# Reshaping a minibinder for a Streptomyces antitoxin

Let's begin with a glutamate. It sits on a strand of our target, a YwqK family antitoxin from Streptomyces, facing the second and third helices of a 94-residue minibinder.

Here is the target: MTLPRIDIDDPKVDFDDGERLFYQGELFTGEVVEYQGSALVSLETYRDGIVDGPVRQWYEDGTLRAEGTMRAGFPVGESRTHGP

And here is the starting binder: EVEVVVKVLKRAEEIIETLDLSEDTKSFIFDFFVQKLRHRLKKKSGAEVTVKYDNKGFSVTITIKSKNEDEVKRLALKLLLSLEFAVAAREISQ

Modelled complex:
Amino acid sequence: MTLPRIDIDDPKVDFDDGERLFYQGELFTGEVVEYQGSALVSLETYRDGIVDGPVRQWYEDGTLRAEGTMRAGFPVGESRTHGP
Amino acid sequence: EVEVVVKVLKRAEEIIETLDLSEDTKSFIFDFFVQKLRHRLKKKSGAEVTVKYDNKGFSVTITIKSKNEDEVKRLALKLLLSLEFAVAAREISQ
Repeated sequence: MTLPRIDIDDPKVDFDDGERLFYQGELFTGEVVEYQGSALVSLETYRDGIVDGPVRQWYEDGTLRAEGTMRAGFPVGESRTHGP
Repeated sequence: EVEVVVKVLKRAEEIIETLDLSEDTKSFIFDFFVQKLRHRLKKKSGAEVTVKYDNKGFSVTITIKSKNEDEVKRLALKLLLSLEFAVAAREISQ
């Protein structure tokens, strides 16, 4: 089963006071991406509106900026950050 | 400019620095908090937070597009409290 993918700037994306992410009024499970121009700068995995799973982020030139794994909204295991 | 957001970011950095985690993991947590704040402020209040990365680290620029300064304050403080709760919960469960 493939996870749906949505853009964080989609007008149908919203948040509640508990920081959970909704898409079309429902808690979202899947991948959420962000672009700056045409450059993919973020890919985050969500479960029931909370970041859970792989997270990757890039500089605009496509080089990796950060990576880690989230569990119930907080990192687990090793996370990496890279200077430009 | 919203001084509350700057104070929230400084406090968040202080809280994250107390964690017994690698410097890379602490940087990851802080960056994630900044992005979470940016997305929610934009969606809920129209406030823009710009993050730039350069060879000296990263910087945050705050631009307010709306007159909802009370909403910005409430959201920023709520996100900070959520971070404090998550850190405290982690400490209790270890």

Every structure and outcome here is computed, not measured. Each step makes substitutions in the best binder so far, which we'll call the working design.

## F32T, R40M and D54S

On helix 2, Phe32 rests against target Val51 and Met70, while Arg40 touches target Phe15 and hydrogen-bonds to the Glu19 backbone. Loop residue Asp54 grazes target Pro84. The computed result is essentially unaltered binding, so we keep the starting design. Thr32 makes only faint contact and Met40 still covers Phe15 and Glu19, suggesting that neither original side chain is essential.

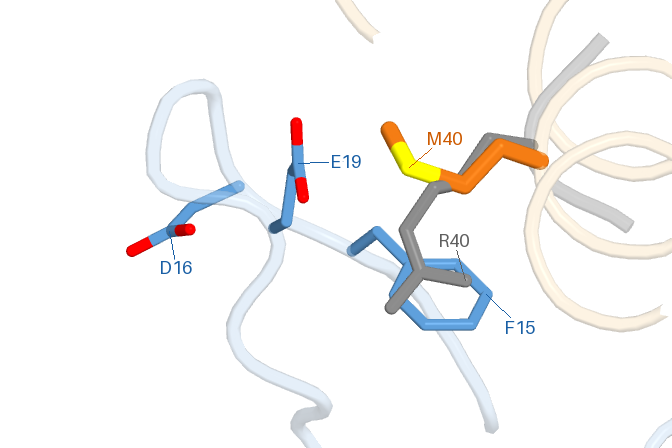
R40M beside target Phe15 and Glu19, with the old side chain gray, the new one orange and target residues blue. Only one of the repeated predictions is pictured each time, with dashes for its possible hydrogen bonds; the text follows the consensus of the predictions, so the two can differ.

## D24N and S82G

Asp24, on helix 2, hydrogen-bonds to target Thr81, and Ser82, on helix 3, to target Glu19. This variant is predicted to bind about as tightly as the working design, which stays. Both new residues merely brush the target, so those bonds probably contribute little.

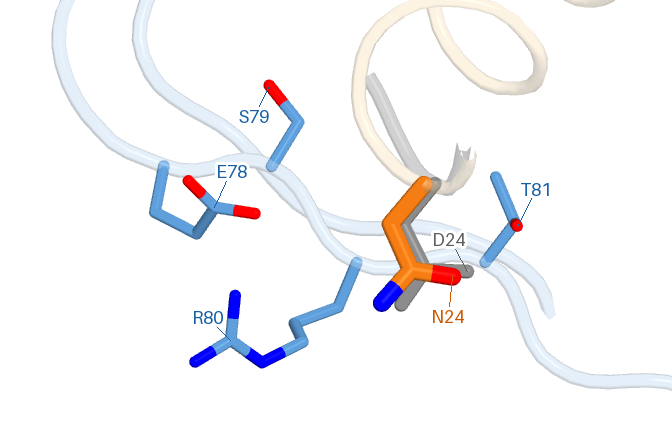
D24N near target Arg80 and Thr81.

## F28W, K36L and K43S

Phe28 lies in a target patch including Val55, Met70 and Pro75. Further along helix 2, Lys36 pairs with target Glu19, and Lys43 bonds to the target backbone at Asp10 and Val13. In the modelled complex, the variant binds far less favorably. No reliable pose emerges, so we cannot separate tryptophan's bulk from the missing lysines.

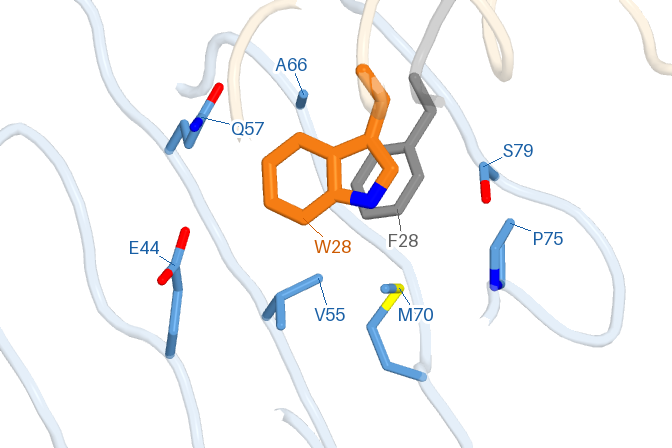
F28W among target Val55, Met70 and Pro75.

## K42D and L79V

Lys42, on helix 2, forms a salt bridge with target Asp9, and Leu79, on helix 3, leans on target Glu19. With these substitutions, binding is expected to weaken sharply. The pose is uncertain, but an acid facing Asp9 plausibly turns attraction into repulsion.

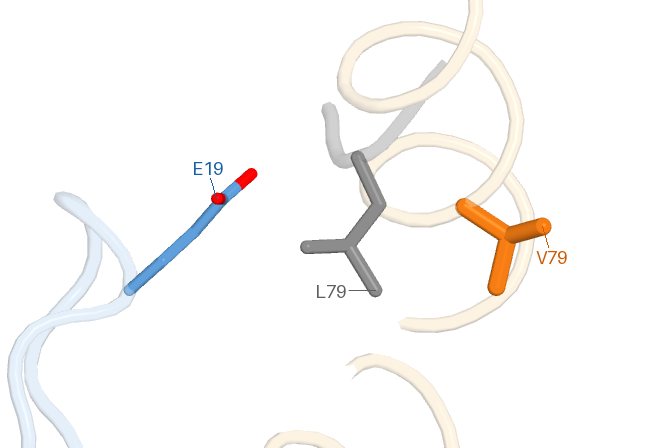
L79V by target Glu19, with the variant laid onto the earlier pose.

## F32K and K44M

Phe32 touches target Val51 and Met70, while Lys44, on helix 2, pairs with target Asp14. We compute much weaker binding, with no dependable pose. Placing a charge against nonpolar residues could be costly, as could losing the salt bridge.

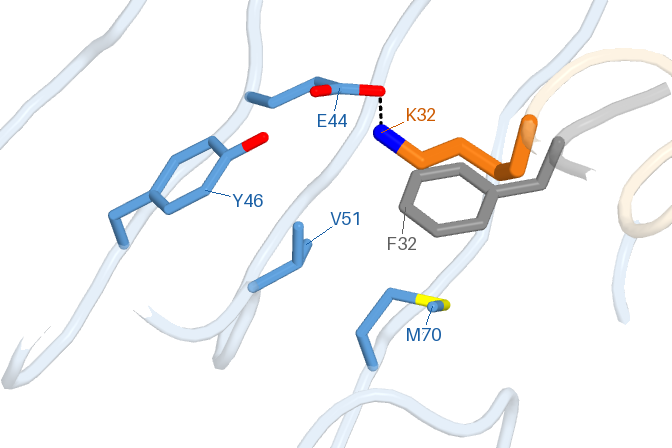
F32K near target Val51 and Met70.

## T25G, R38K and L79A

On helix 2, Thr25 contacts target Ser79 and Arg38 pairs with target Glu34; Leu79 meets target Glu19. The result is predicted to be a far looser binder. Lys38 and Ala79 hold no lasting contact, and binder Lys36 switches from Glu19 to target Glu44. Keeping the charge at 38 apparently doesn't replace arginine's reach.

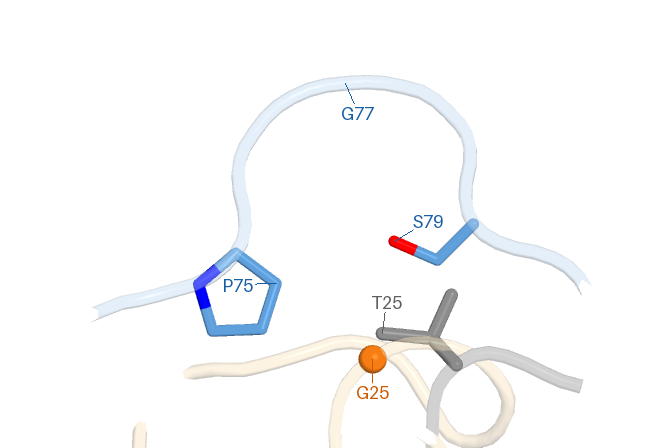
T25G beside target Pro75 and Ser79.

## H39K and R40N

His39, on helix 2, touches target Ile8 and Phe15 and hydrogen-bonds to Glu34, while Arg40 spans target Phe15 and Glu19. Modelled with the target, this variant binds about as favorably as the working design, which we keep. Lys39 reaches target Ser42 and Glu44, perhaps offsetting the lost bonds, and Asn40 stays on Phe15.

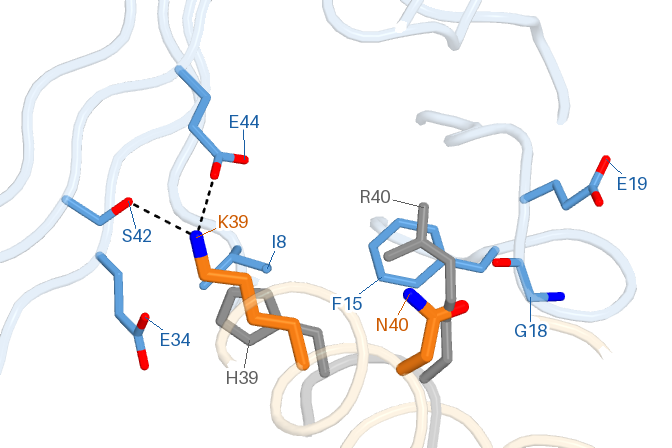
H39K and R40N among target Phe15, Glu34, Ser42 and Glu44.

## F32M and K43I

Here we replace the Phe32 ring beside target Met70 and the Lys43 amine that bonds to the target backbone. Predicted binding drops steeply, and no pose is trustworthy. Since threonine was tolerated at 32, suspicion falls on Ile43, whose side chain cannot donate hydrogen bonds.

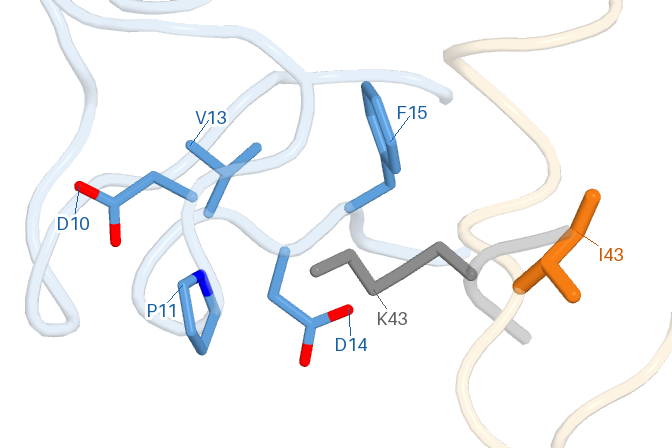
K43I near target Asp10 and Val13, with the variant laid onto the earlier pose.

## R38I and K42E

Arg38 and Lys42 form salt bridges with target Glu34 and Asp9, respectively. The calculation gives far weaker binding and no settled pose. Removing two positive charges and adding a negative one probably suits this acidic surface poorly.

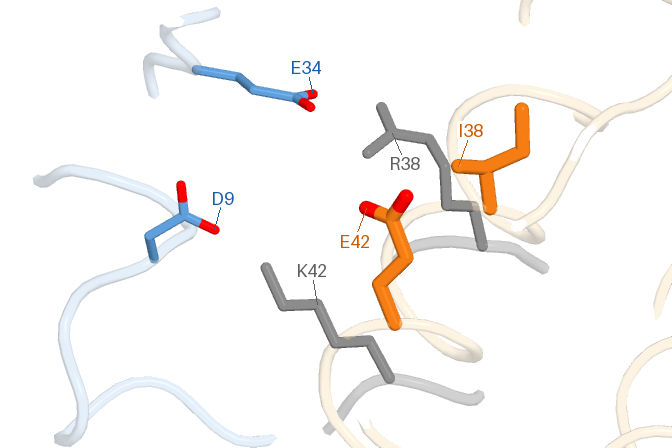
R38I and K42E with target Asp9 and Glu34.

## R40H and R90I

Arg40 lies over target Phe15 and Glu19, and Arg90, on helix 3, against target Phe74. We predict about as tight a binder, so the working design stands. His40 keeps both neighbors, while Ile90 moves to target Pro75. Neither arginine's charge seems necessary.

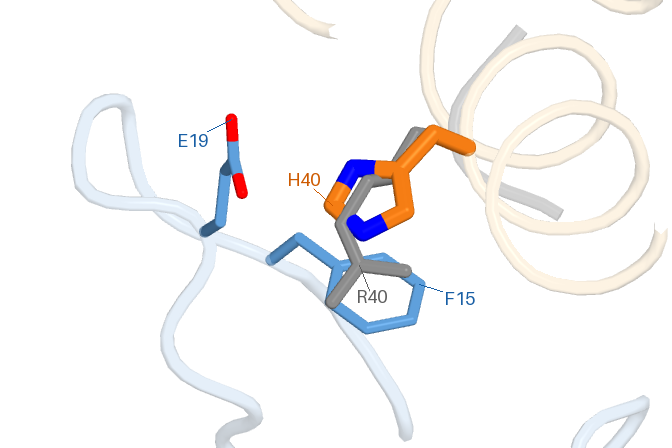
R40H beside target Phe15 and Glu19.

## S82N and R90Y

Ser82 hydrogen-bonds to target Glu19, and Arg90 touches target Phe74. In the model, this variant binds more favorably, and it becomes the working design. Asn82 keeps the hydrogen bond and adds packing against Glu19, while Tyr90 brings an aromatic ring to Phe74. Either could improve the fit, but they arrive together, so neither gets sole credit.

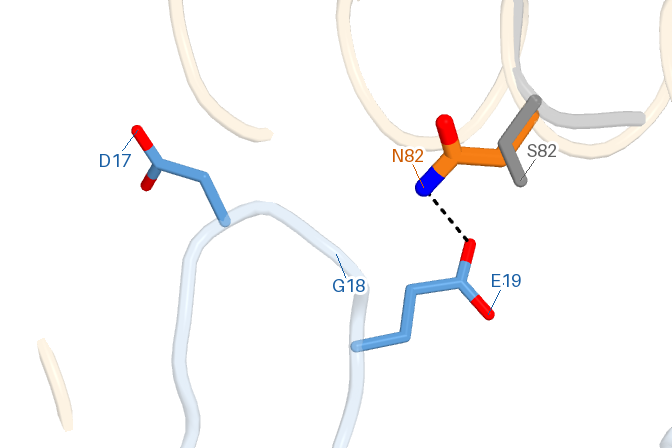
S82N near target Asp17, Gly18 and Glu19.

## F28N and D54L

Phe28 spreads across the target's Val55, Met70 and Pro75 patch, whereas Asp54 hardly reaches the target. With both replaced, binding is expected to weaken. Asn28 retains only target Ser79, and Leu54 has no stable partner. Losing the ring's broad nonpolar contact is the likely cost.

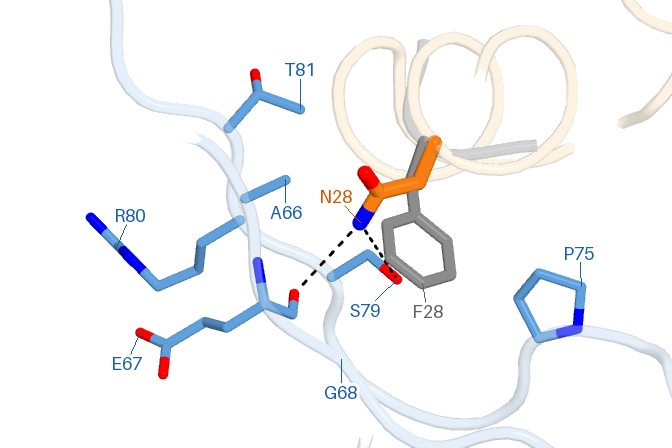
F28N beside target Pro75 and Ser79.

## D24L, T25F and H39M

Asp24, Thr25 and His39 hydrogen-bond to target Thr81, Ser79 and Glu34, respectively. Computed binding is much weaker. The binder shifts, Leu24 and Phe25 lose contact, and Met39 keeps only target Ile8. Stripping several polar groups at once may unseat helix 2.

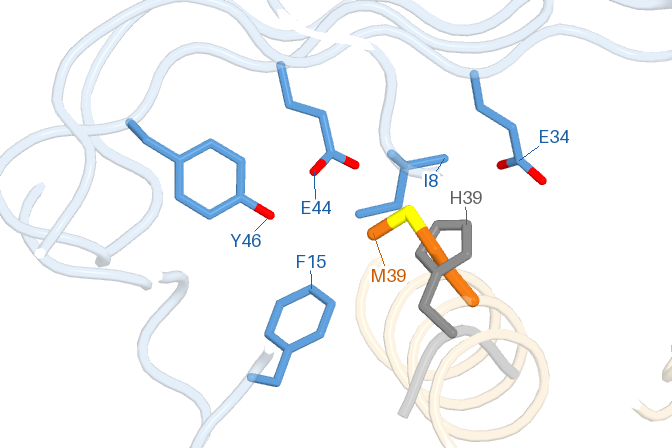
H39M among target Ile8, Phe15 and Glu34.

## S22Y, D24R and N82K

Loop residue Ser22 skims target Glu78, Asp24 sits against target Arg80, and Asn82 bonds to target Glu19. This is predicted to be a much looser binder, with no clear pose. Repulsion between Arg24 and the target's Arg80 is one possibility.

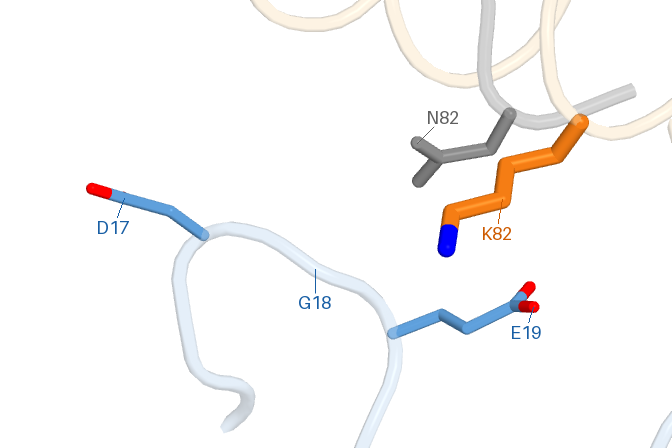
N82K near target Asp17 and Glu19.

## R40L, L79H and A86L

Arg40 contacts target Phe15 and the Glu19 backbone. On helix 3, Leu79 meets that same glutamate and Ala86 meets target Phe74. The modelled variant binds more favorably, so we carry all three forward. His79 adds a hydrogen bond to Glu19, Leu40 covers Phe15 and Glu19, and Leu86 offers Phe74 a larger nonpolar surface. The gain plausibly comes from matching a polar partner to the acid and leucines to the rings.

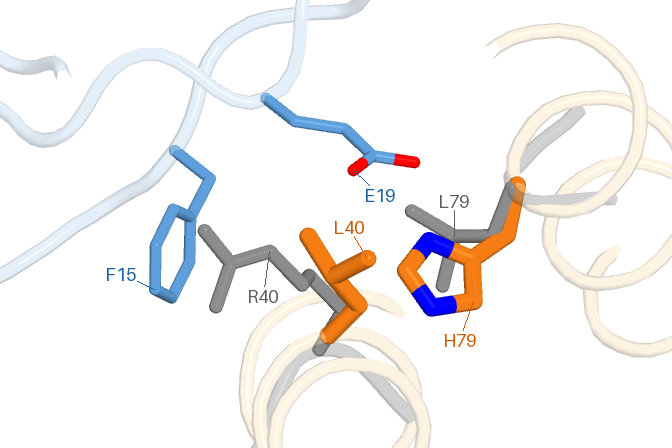
R40L and L79H with target Phe15 and Glu19.

## D31L and H39N

Asp31, on helix 2, forms a salt bridge with target Arg65, and His39 contacts target Ile8, Phe15 and Glu34. With these substitutions, binding is expected to improve, and both join the working design. Leu31 lies along Arg65, and Asn39 preserves the Glu34 hydrogen bond. Notice also the binder's unchanged Gln35, which now bonds to target Ser42, Glu44 and Gln57. Part of the benefit may therefore be indirect.

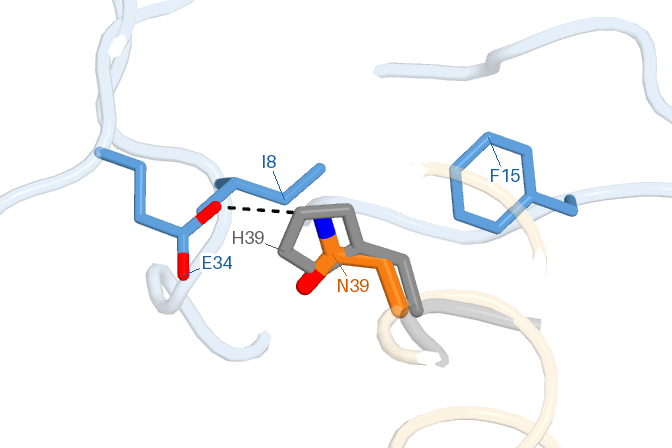
H39N beside target Ile8, Phe15 and Glu34.

## K43L, Y53F and N82R

Lys43 bonds to the target backbone at Ile8, Asp10 and Val13. Tyr53, on strand 1, touches target Arg65, and Asn82 bonds to target Glu19. We compute weaker binding. Phe53 keeps its contact and Arg82 gains a salt bridge to Glu19, but Leu43 loses the backbone bonds, which probably matters more.

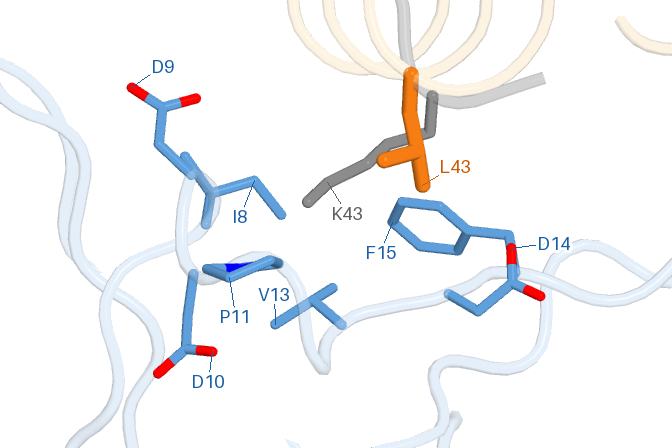
K43L along target Ile8 through Phe15.

## K44L and H79Y

Lys44 pairs with target Asp14 and bonds to the Phe15 backbone, while His79 bonds to target Glu19. The prediction is a far looser binder. Neither replacement stays in contact, suggesting that leucine cannot stand in for the charge and that tyrosine fits poorly beside Glu19.

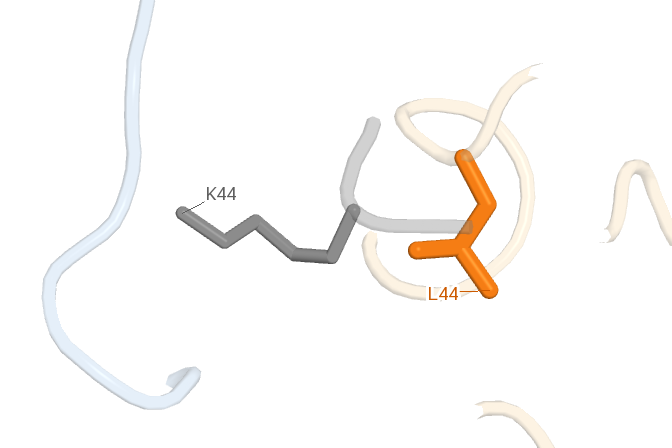
K44L, with the old binder laid onto the new pose and no target residue close enough to draw.

## R38Q and L86K

Arg38 pairs with target Glu34, and Leu86 rests on target Phe74. In the modelled complex, this variant binds less favorably. Gln38 lets go of the target, while Lys86 still touches Phe74. The lost salt bridge and a charge beside the ring could both contribute.

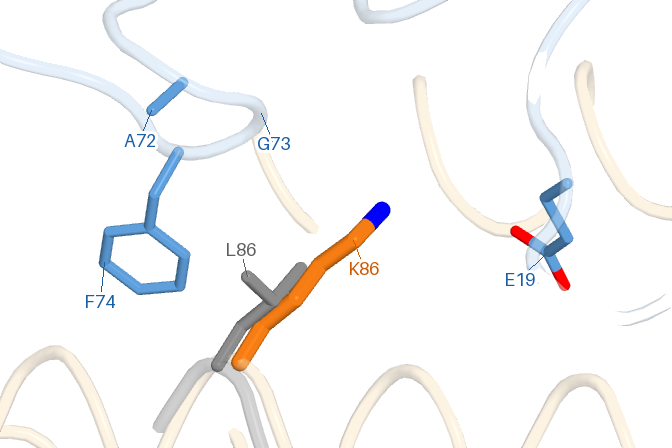
L86K near target Glu19 and Phe74.

## What this target wants

The best design overall carries D31L, H39N, R40L, L79H, S82N, A86L and R90Y, and its predicted binding is far better than the starting binder's.

Here is its sequence: EVEVVVKVLKRAEEIIETLDLSEDTKSFIFLFFVQKLRNLLKKKSGAEVTVKYDNKGFSVTITIKSKNEDEVKRLALKHLLNLEFLVAAYEISQ

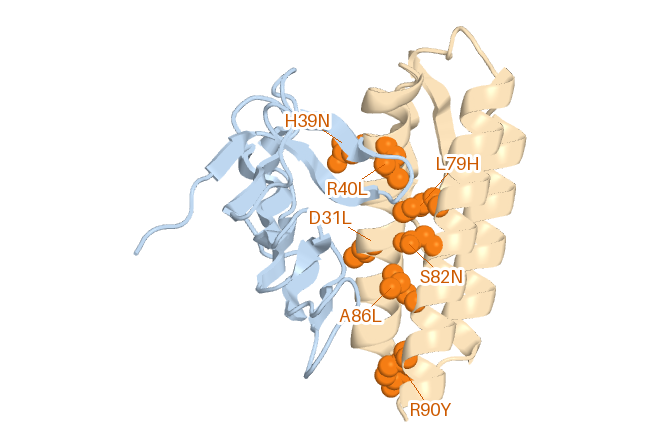
The final complex, with the target pale blue, the binder pale orange and side chains that differ from the start as orange spheres.

Because substitutions always come in groups, our lessons about single positions are inferences. On helix 2, the predictions favor Arg38, Lys42 and Lys44 facing target Glu34, Asp9 and Asp14, with Lys43 donating hydrogen bonds to the target backbone. They favor phenylalanine at 28, leucine at 31 along target Arg65, and Leu86 and Tyr90 around target Phe74. Position 40 is permissive, with leucine a good fit.

Target Glu19, the glutamate we began with, appears best served by modest-sized hydrogen-bonding partners, His79 and Asn82, much as Asn39 serves target Glu34. The predictions argue against acids at 42, replacing Phe28, Arg38, Lys43 or Lys44, and placing long, positively charged side chains at 82 or 86.